# Side-chain substitutions in a minibinder against a DUF1877 protein

The target was a DUF1877 domain-containing protein from Archangiaceae: MQITTWFIAKEDEAEAIASIVTTEEHAPEEWTFIEFPLIEMELMALSAALRGTESVSGQSTMEEPLVFDEEGLIVARVVDSFIRALAQITTESEPALADAWAEKMDRDHQEPEQLREYLSQLAGFARQAIERRSPVLSLVTF

The starting binder had 79 residues: QSLFQRFLMLISNMYFFLERRPLSPEARQELRELILPALRDMKEFSARRKAGDPDWEEELEERFEEQRRRFREFARRNQ

Modelled complex:
């Protein structure tokens, strides 16, 4: 199962983050991070819901990878505008955003309460990154 | 849209099938075998782009289209 991990980290820490998978030199406790079972297509659907657009198409939530290996490990910066949009989510906006997000995904497989929990978690993480004036780096293993 | 983003989108679609669709063990293995060449091509694209090699793009575009064709056929068979 693919797991996505977001870190509050600088771009020059990308190699250290990648080494978490292969070594123990840098434990996750050295960074503020969250893990979630959302994949890029689902995150793109969320981005589209936040923008209010019909289309999920065309734009990854990640920049070009900072680290890429043959095993399919990617470390990449999350697009800043996506982080800013997430940070604007409020408790009041969560129900409508969860509905819009579900519509852009395969709704038959998603629990509305679970989507709202993800929105709350991602929004809180994005606000924390902004408060620290830090990038968010995504670690994904394919 | 850059060739890199097209590869990333293709691979993301493949992983959506792998992680979200009910596939037989045989179909899951077939999909993994499709993913590996696509990952290698995306990595090669990133490396050559950073090196500034102008002659690579047409070759990698052909590889992308072949990978895309193979995945579309797989997806059609496993609806």

The site combined a helix (Glu40 to Met44), strand residues including Phe68 and Gly72, and loops carrying Gln2, Ile39, Glu64, Pro65 and Phe142. The binder presented its first two helices to this surface. All structures and binding outcomes here were predicted by computation rather than measured. Every substitution was made in the binder, starting from the best design so far, called the baseline.

## Design 1: p.Met9Leu and p.Ser12Ala

In helix 1, Met9 lay against target Met44, and Ser12 against target Glu40 and Met41. Compared with the baseline, the variant was predicted to bind better, and both substitutions were kept. Leu9 and Ala12 retained the same partners. Leucine's lower flexibility or alanine's preference for helices may have helped, but their effects were not separated.

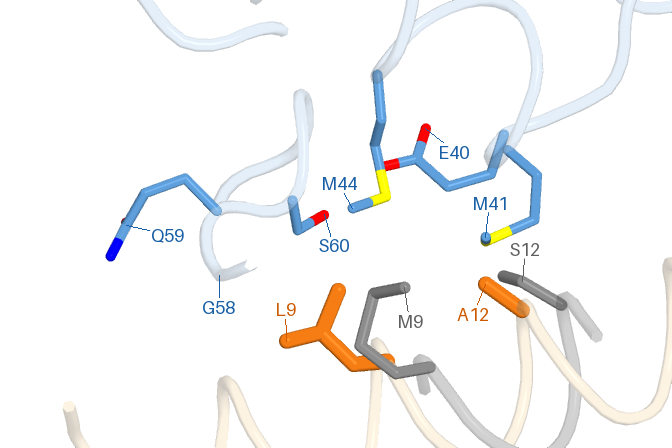
Substitutions p.Met9Leu and p.Ser12Ala near target Glu40, Met41 and Met44, with old side chains gray, new ones orange and target residues blue. Here and below, any dashes link polar atoms that lie close in one sampled model; the text counts only contacts that most of the models share.

## Design 2: p.Phe4Tyr and p.Gln5Tyr

Early in helix 1, Phe4 rested on target Glu64 and Pro65, while Gln5 hydrogen-bonded to the target backbone at Ser60. The pair pushed predicted binding sharply downward and was discarded. The complex could not be modelled reliably, so crowding by either tyrosine remained conjecture.

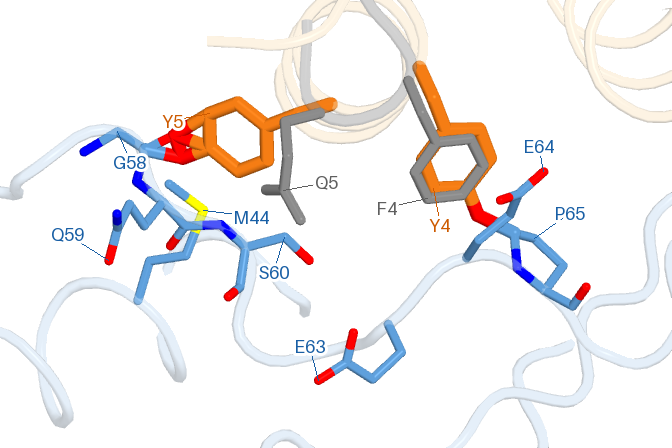
Substitutions p.Phe4Tyr and p.Gln5Tyr near target Ser60, Glu64 and Pro65.

## Design 3: p.Phe4Trp and p.Arg20Thr

Phe4 again met target Glu64 and Pro65. Arg20, further along helix 1, formed a salt bridge with target Glu42, bonded to the Pro37 backbone and touched Ile39 and the like-charged Arg107. Given these substitutions, the variant was expected to fall far short of the baseline. No dependable binding arrangement emerged. Tryptophan's bulk or the loss of arginine's reach could have been responsible.

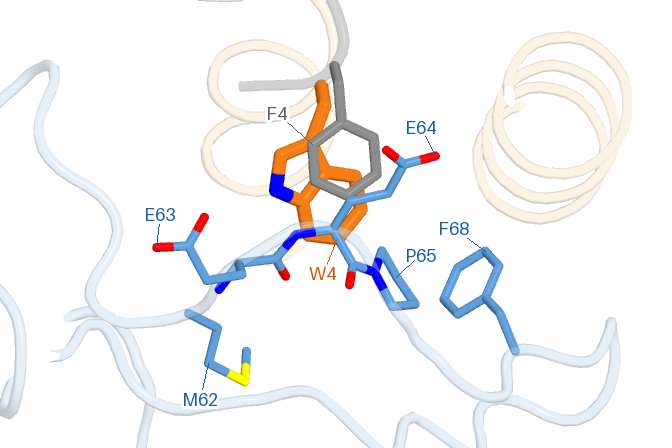
Substitution p.Phe4Trp near target Glu64, Pro65 and Phe68.

## Design 4: p.Phe16Tyr and p.Leu18Gln

In helix 1, Phe16 touched target Ile39, Met41 and Arg107, whereas Leu18 had no lasting partner. The variant's predicted binding was judged far better, and it became the baseline. Tyr16 stayed against Ile39 and Met41, and Gln18 made no regular contact. Elsewhere, binder Arg32 gained a hydrogen bond to the target's Phe142 backbone. The local contacts did not explain so large a gain.

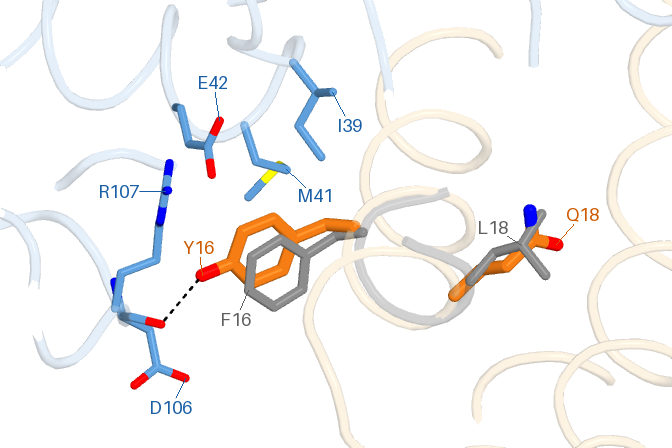
Substitutions p.Phe16Tyr and p.Leu18Gln, with target Ile39, Met41, Asp106 and Arg107.

## Design 5: p.Tyr15Ala

Tyr15, in helix 1, touched target Gln2, Ile39 and Phe142 and hydrogen-bonded to Gln2 and the Thr141 backbone. Alanine moved predicted binding upward and was retained. Ala15 touched only Phe142, but binder Glu19 now reached target Met1 and Gln2. Removing the ring probably let the helix settle more comfortably, despite the bonds sacrificed.

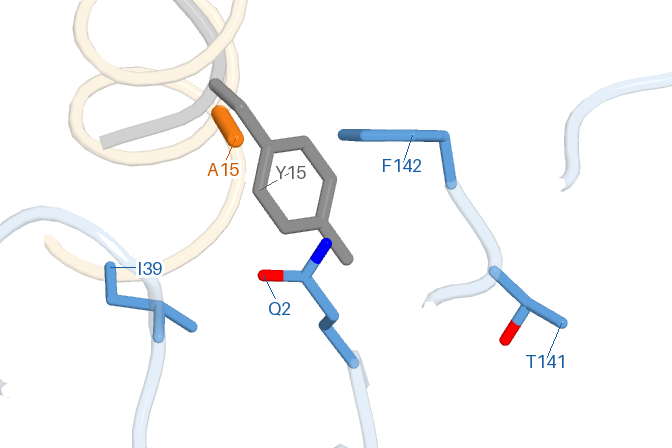
Substitution p.Tyr15Ala near target Gln2, Ile39, Thr141 and Phe142.

## Design 6: p.Ala12Leu and p.Arg49Tyr

Ala12 sat against target Glu40 and Met41, and Arg49, in helix 2, formed a salt bridge with target Glu64. With both replaced, the variant was expected to bind much more weakly than the baseline. Leu12 lost Met41, and Tyr49 found no stable partner. Either crowding or the missing charge pair might have accounted for the decline.

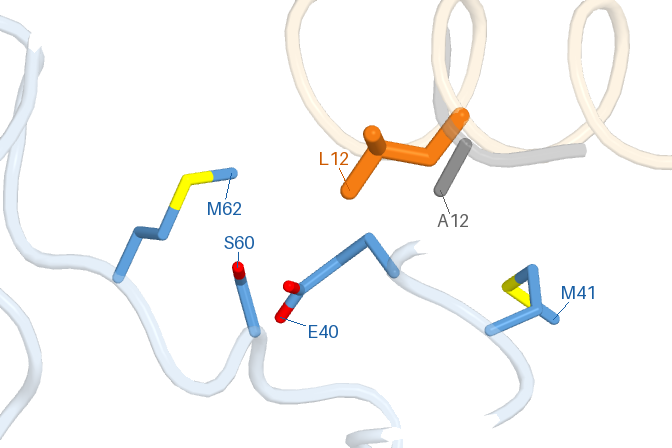
Substitution p.Ala12Leu near target Glu40, Met41 and Met62.

## Design 7: p.Glu19Leu and p.Leu36Tyr

Glu19, in helix 1, touched target Met1, Gln2 and Ile39 and bonded to the Gln2 backbone. Leu36, in helix 2, only grazed target Glu70 to Gly72. Against the baseline, predicted binding was far worse. The modelled placement was too uncertain to interpret, although leucine's side chain cannot hydrogen-bond and tyrosine demands extra room.

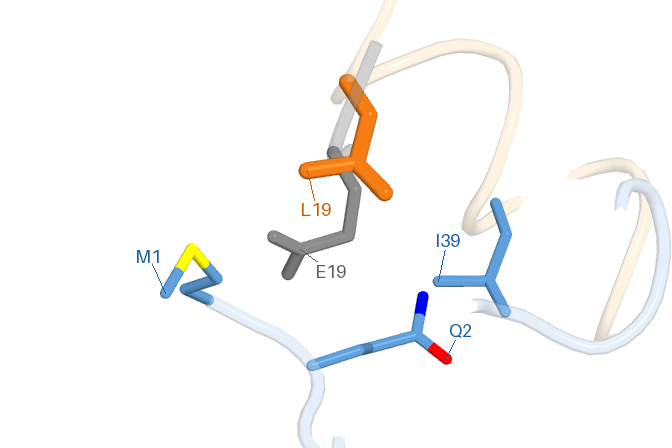
Substitution p.Glu19Leu near target Met1, Gln2 and Ile39.

## Design 8: p.Ile11Leu and p.Glu19Asn

Ile11, in helix 1, leaned on target Phe142, and Glu19 held its bond to the target's Gln2 backbone. Together the substitutions raised predicted binding, giving a new baseline. Leu11 kept Phe142, which binder Gln18 now also touched. Asn19 preserved the backbone bond, and shedding a negative charge may have suited this acidic site, though leucine could equally have contributed.

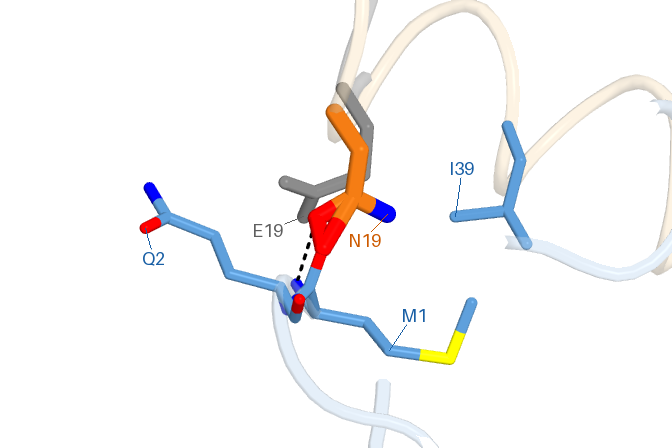
Substitution p.Glu19Asn near target Met1, Gln2 and Ile39.

## Design 9: p.Ala15Gln

Ala15 contacted only target Phe142. Given glutamine here, the variant was expected roughly to equal the baseline, which was left unchanged. Gln15 also reached target Ile39 and bonded to the Glu40 backbone, but binder Asn19 lost its bond to target Gln2. The gains and losses apparently cancelled.

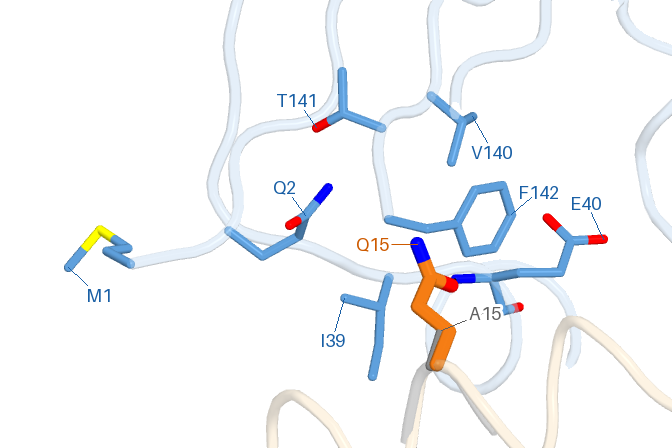
Substitution p.Ala15Gln near target Ile39, Glu40 and Phe142.

## Design 10: p.Ala15Gln and p.Arg20Tyr

Ala15 bordered target Phe142, while Arg20 engaged target Pro37, Ile39 and Glu42. Predicted binding was judged about equivalent, so neither substitution was adopted. Gln15 bonded to target Gln2 and the Glu40 backbone. Tyr20 hydrogen-bonded to target Glu42 and touched Met1, Ile39 and His109, suggesting that a long neutral donor could replace the salt bridge.

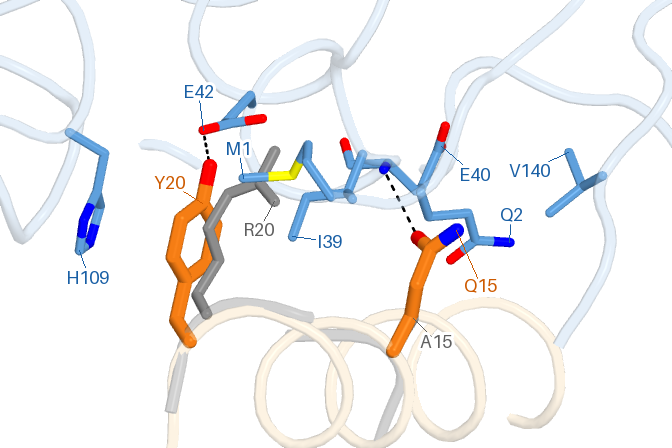
Substitutions p.Ala15Gln and p.Arg20Tyr near target Ile39, Glu40, Glu42 and His109.

## Design 11: p.Ala12Leu

Ala12 still nestled against target Glu40 and Met41. Leucine alone drove predicted binding steeply downward. It exchanged Met41 for target Met62 and Phe142, while binder Gln5, Leu8 and Gln18 lost contacts. The larger side chain probably wedged the helix out of position, which could also explain design 6.

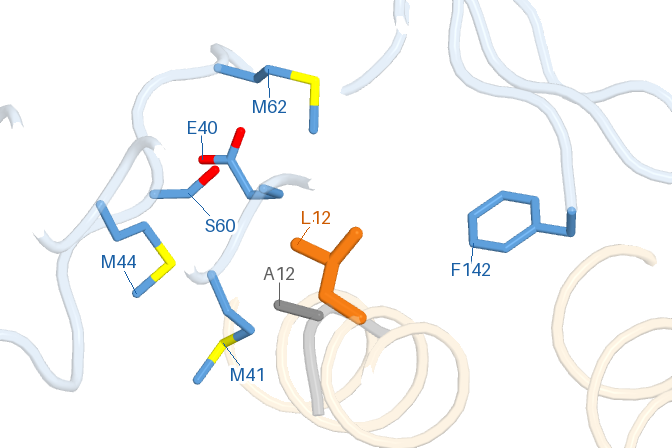
Substitution p.Ala12Leu near target Glu40, Met41, Met62 and Phe142.

## Design 12: p.Leu9Glu and p.Glu58Arg

Leu9 touched target Met44, whereas binder Glu58, in helix 3, had no persistent target contact. The variant was expected to match the baseline approximately and was not carried forward. Glu9 kept Met44 and hydrogen-bonded to target Ser57 and the Gly58 backbone, while binder Gln1 and Gln5 lost backbone bonds, seemingly an even trade. Arg58 remained unengaged.

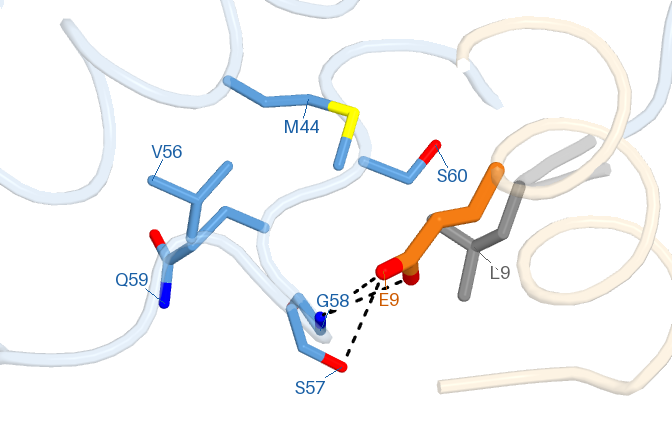
Substitution p.Leu9Glu near target Met44, Ser57 and Gly58.

## Design 13: p.Tyr16His and p.Leu39Lys

Tyr16 lay on target Ile39 and bonded to the Asp106 backbone. Leu39, in helix 2, abutted target Gly72 and Phe142. Relative to the baseline, predicted binding was much poorer. His16 touched only target Met41, while Lys39 kept leucine's partners and added bonds to the target backbone at Glu71 and Phe142. Losing tyrosine's interactions or placing a charge in a nonpolar contact may have outweighed those bonds.

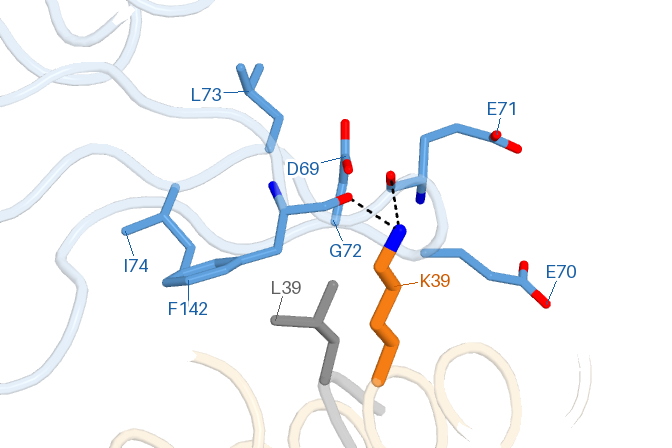
Substitution p.Leu39Lys near target Glu71, Gly72 and Phe142.

## Design 14: p.Arg20His and p.Lys50Pro

Arg20 spanned target Pro37, Ile39 and Glu42, while Lys50, in helix 2, had no consistent partner. These substitutions sent predicted binding far lower. His20 bonded to Glu42 and touched target Arg107 but lost Pro37 and Ile39. Pro50 stayed clear of the target, yet proline disrupts helices, and nearby binder Ser46 lost its bond to target Glu64. Either substitution could have done the damage.

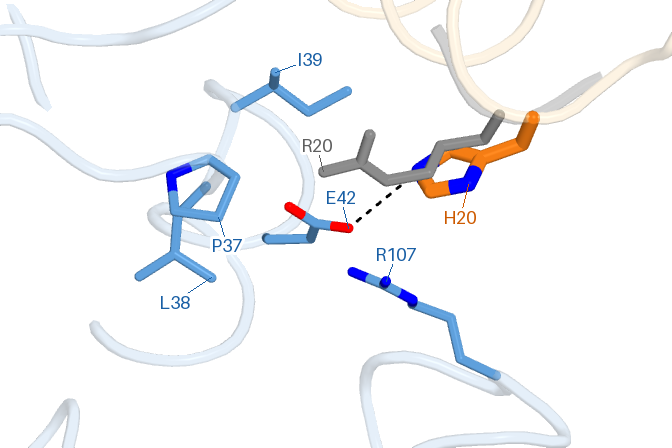
Substitution p.Arg20His near target Pro37, Ile39, Glu42 and Arg107.

## Design 15: p.Asn19Ile and p.Lys43Arg

Asn19 bonded to the target's Gln2 backbone. Lys43, in helix 2, lay along target Phe68 and formed a salt bridge with Glu70. Given both substitutions, the variant was expected to fall short of the baseline. Ile19 touched target Met1, Gln2 and Ile39, and Arg43 kept Phe68, but both polar links disappeared, plausibly explaining the decline.

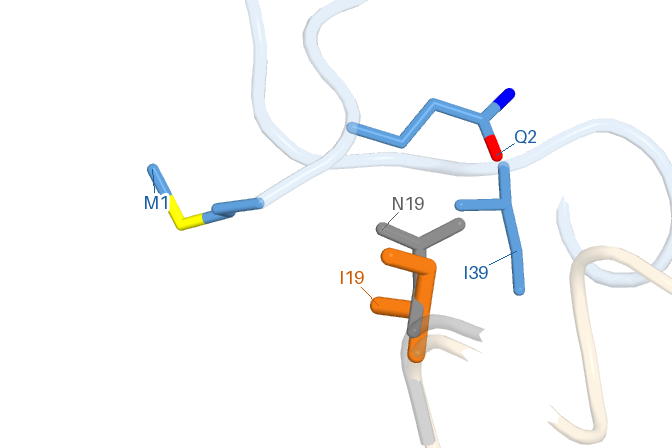
Substitution p.Asn19Ile near target Met1, Gln2 and Ile39.

## Design 16: p.Phe4Ala and p.Arg49Gly

Phe4 covered target Glu64, Pro65 and Phe68, and Arg49 paired with Glu64. Predicted binding was judged about the same, and the baseline stood. Ala4 touched only Glu64, and Gly49 had no lasting contact. Neither the ring nor the salt bridge therefore appeared essential.

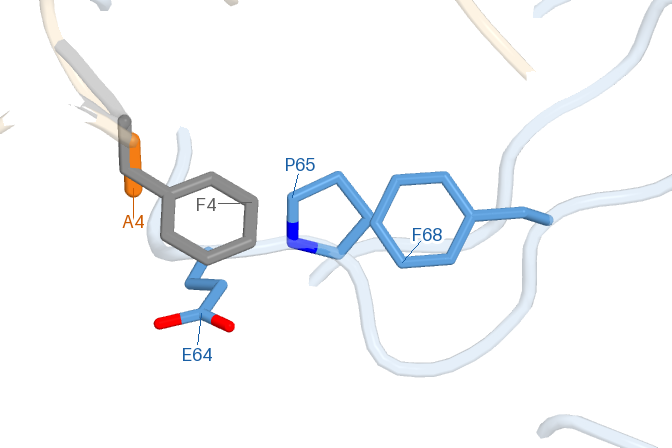
Substitution p.Phe4Ala near target Glu64, Pro65 and Phe68.

## The final design and the target's preferences

Design 8 was best overall, with a confidently modelled interface and far better predicted binding than the starting binder. It carried p.Met9Leu, p.Ile11Leu, p.Ser12Ala, p.Tyr15Ala, p.Phe16Tyr, p.Leu18Gln and p.Glu19Asn.

Its sequence was: QSLFQRFLLLLANMAYFQNRRPLSPEARQELRELILPALRDMKEFSARRKAGDPDWEEELEERFEEQRRRFREFARRNQ

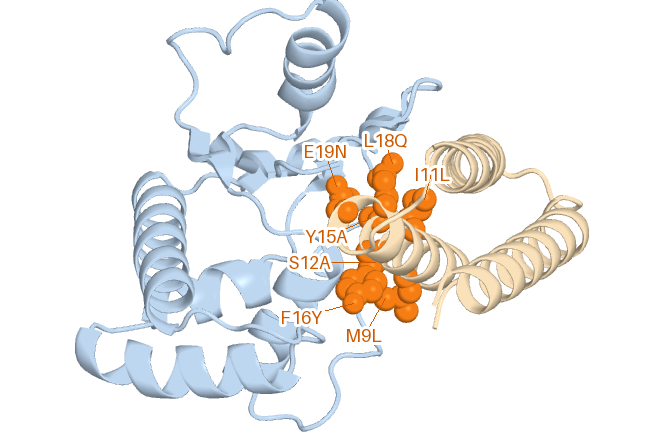
The final complex, with the target pale blue, the binder pale orange and side chains differing from the start as orange spheres.

The clearest preferences concerned size. The predictions favored alanine over leucine at binder position 12, against target Glu40 and Met41, and alanine over tyrosine at 15, where glutamine was also tolerated.

Evidence from paired substitutions was less decisive. It favored leucines at binder positions 11 and 39 around target Phe142, tyrosine at 16 against target Ile39, and glutamine at 18. Asparagine at 19 suited the target's Gln2 backbone, arginine or tyrosine at 20 suited target Glu42, and lysine at 43 suited target Glu70. Positions 4, 9 and 49 appeared more permissive, accepting alanine, glutamate and glycine respectively.

Above all, the predictions favored avoiding bulk at position 12. More tentatively, they argued against larger rings at 4, nonpolar residues at 19, shorter side chains at 20, charge at 39 and proline within helix 2.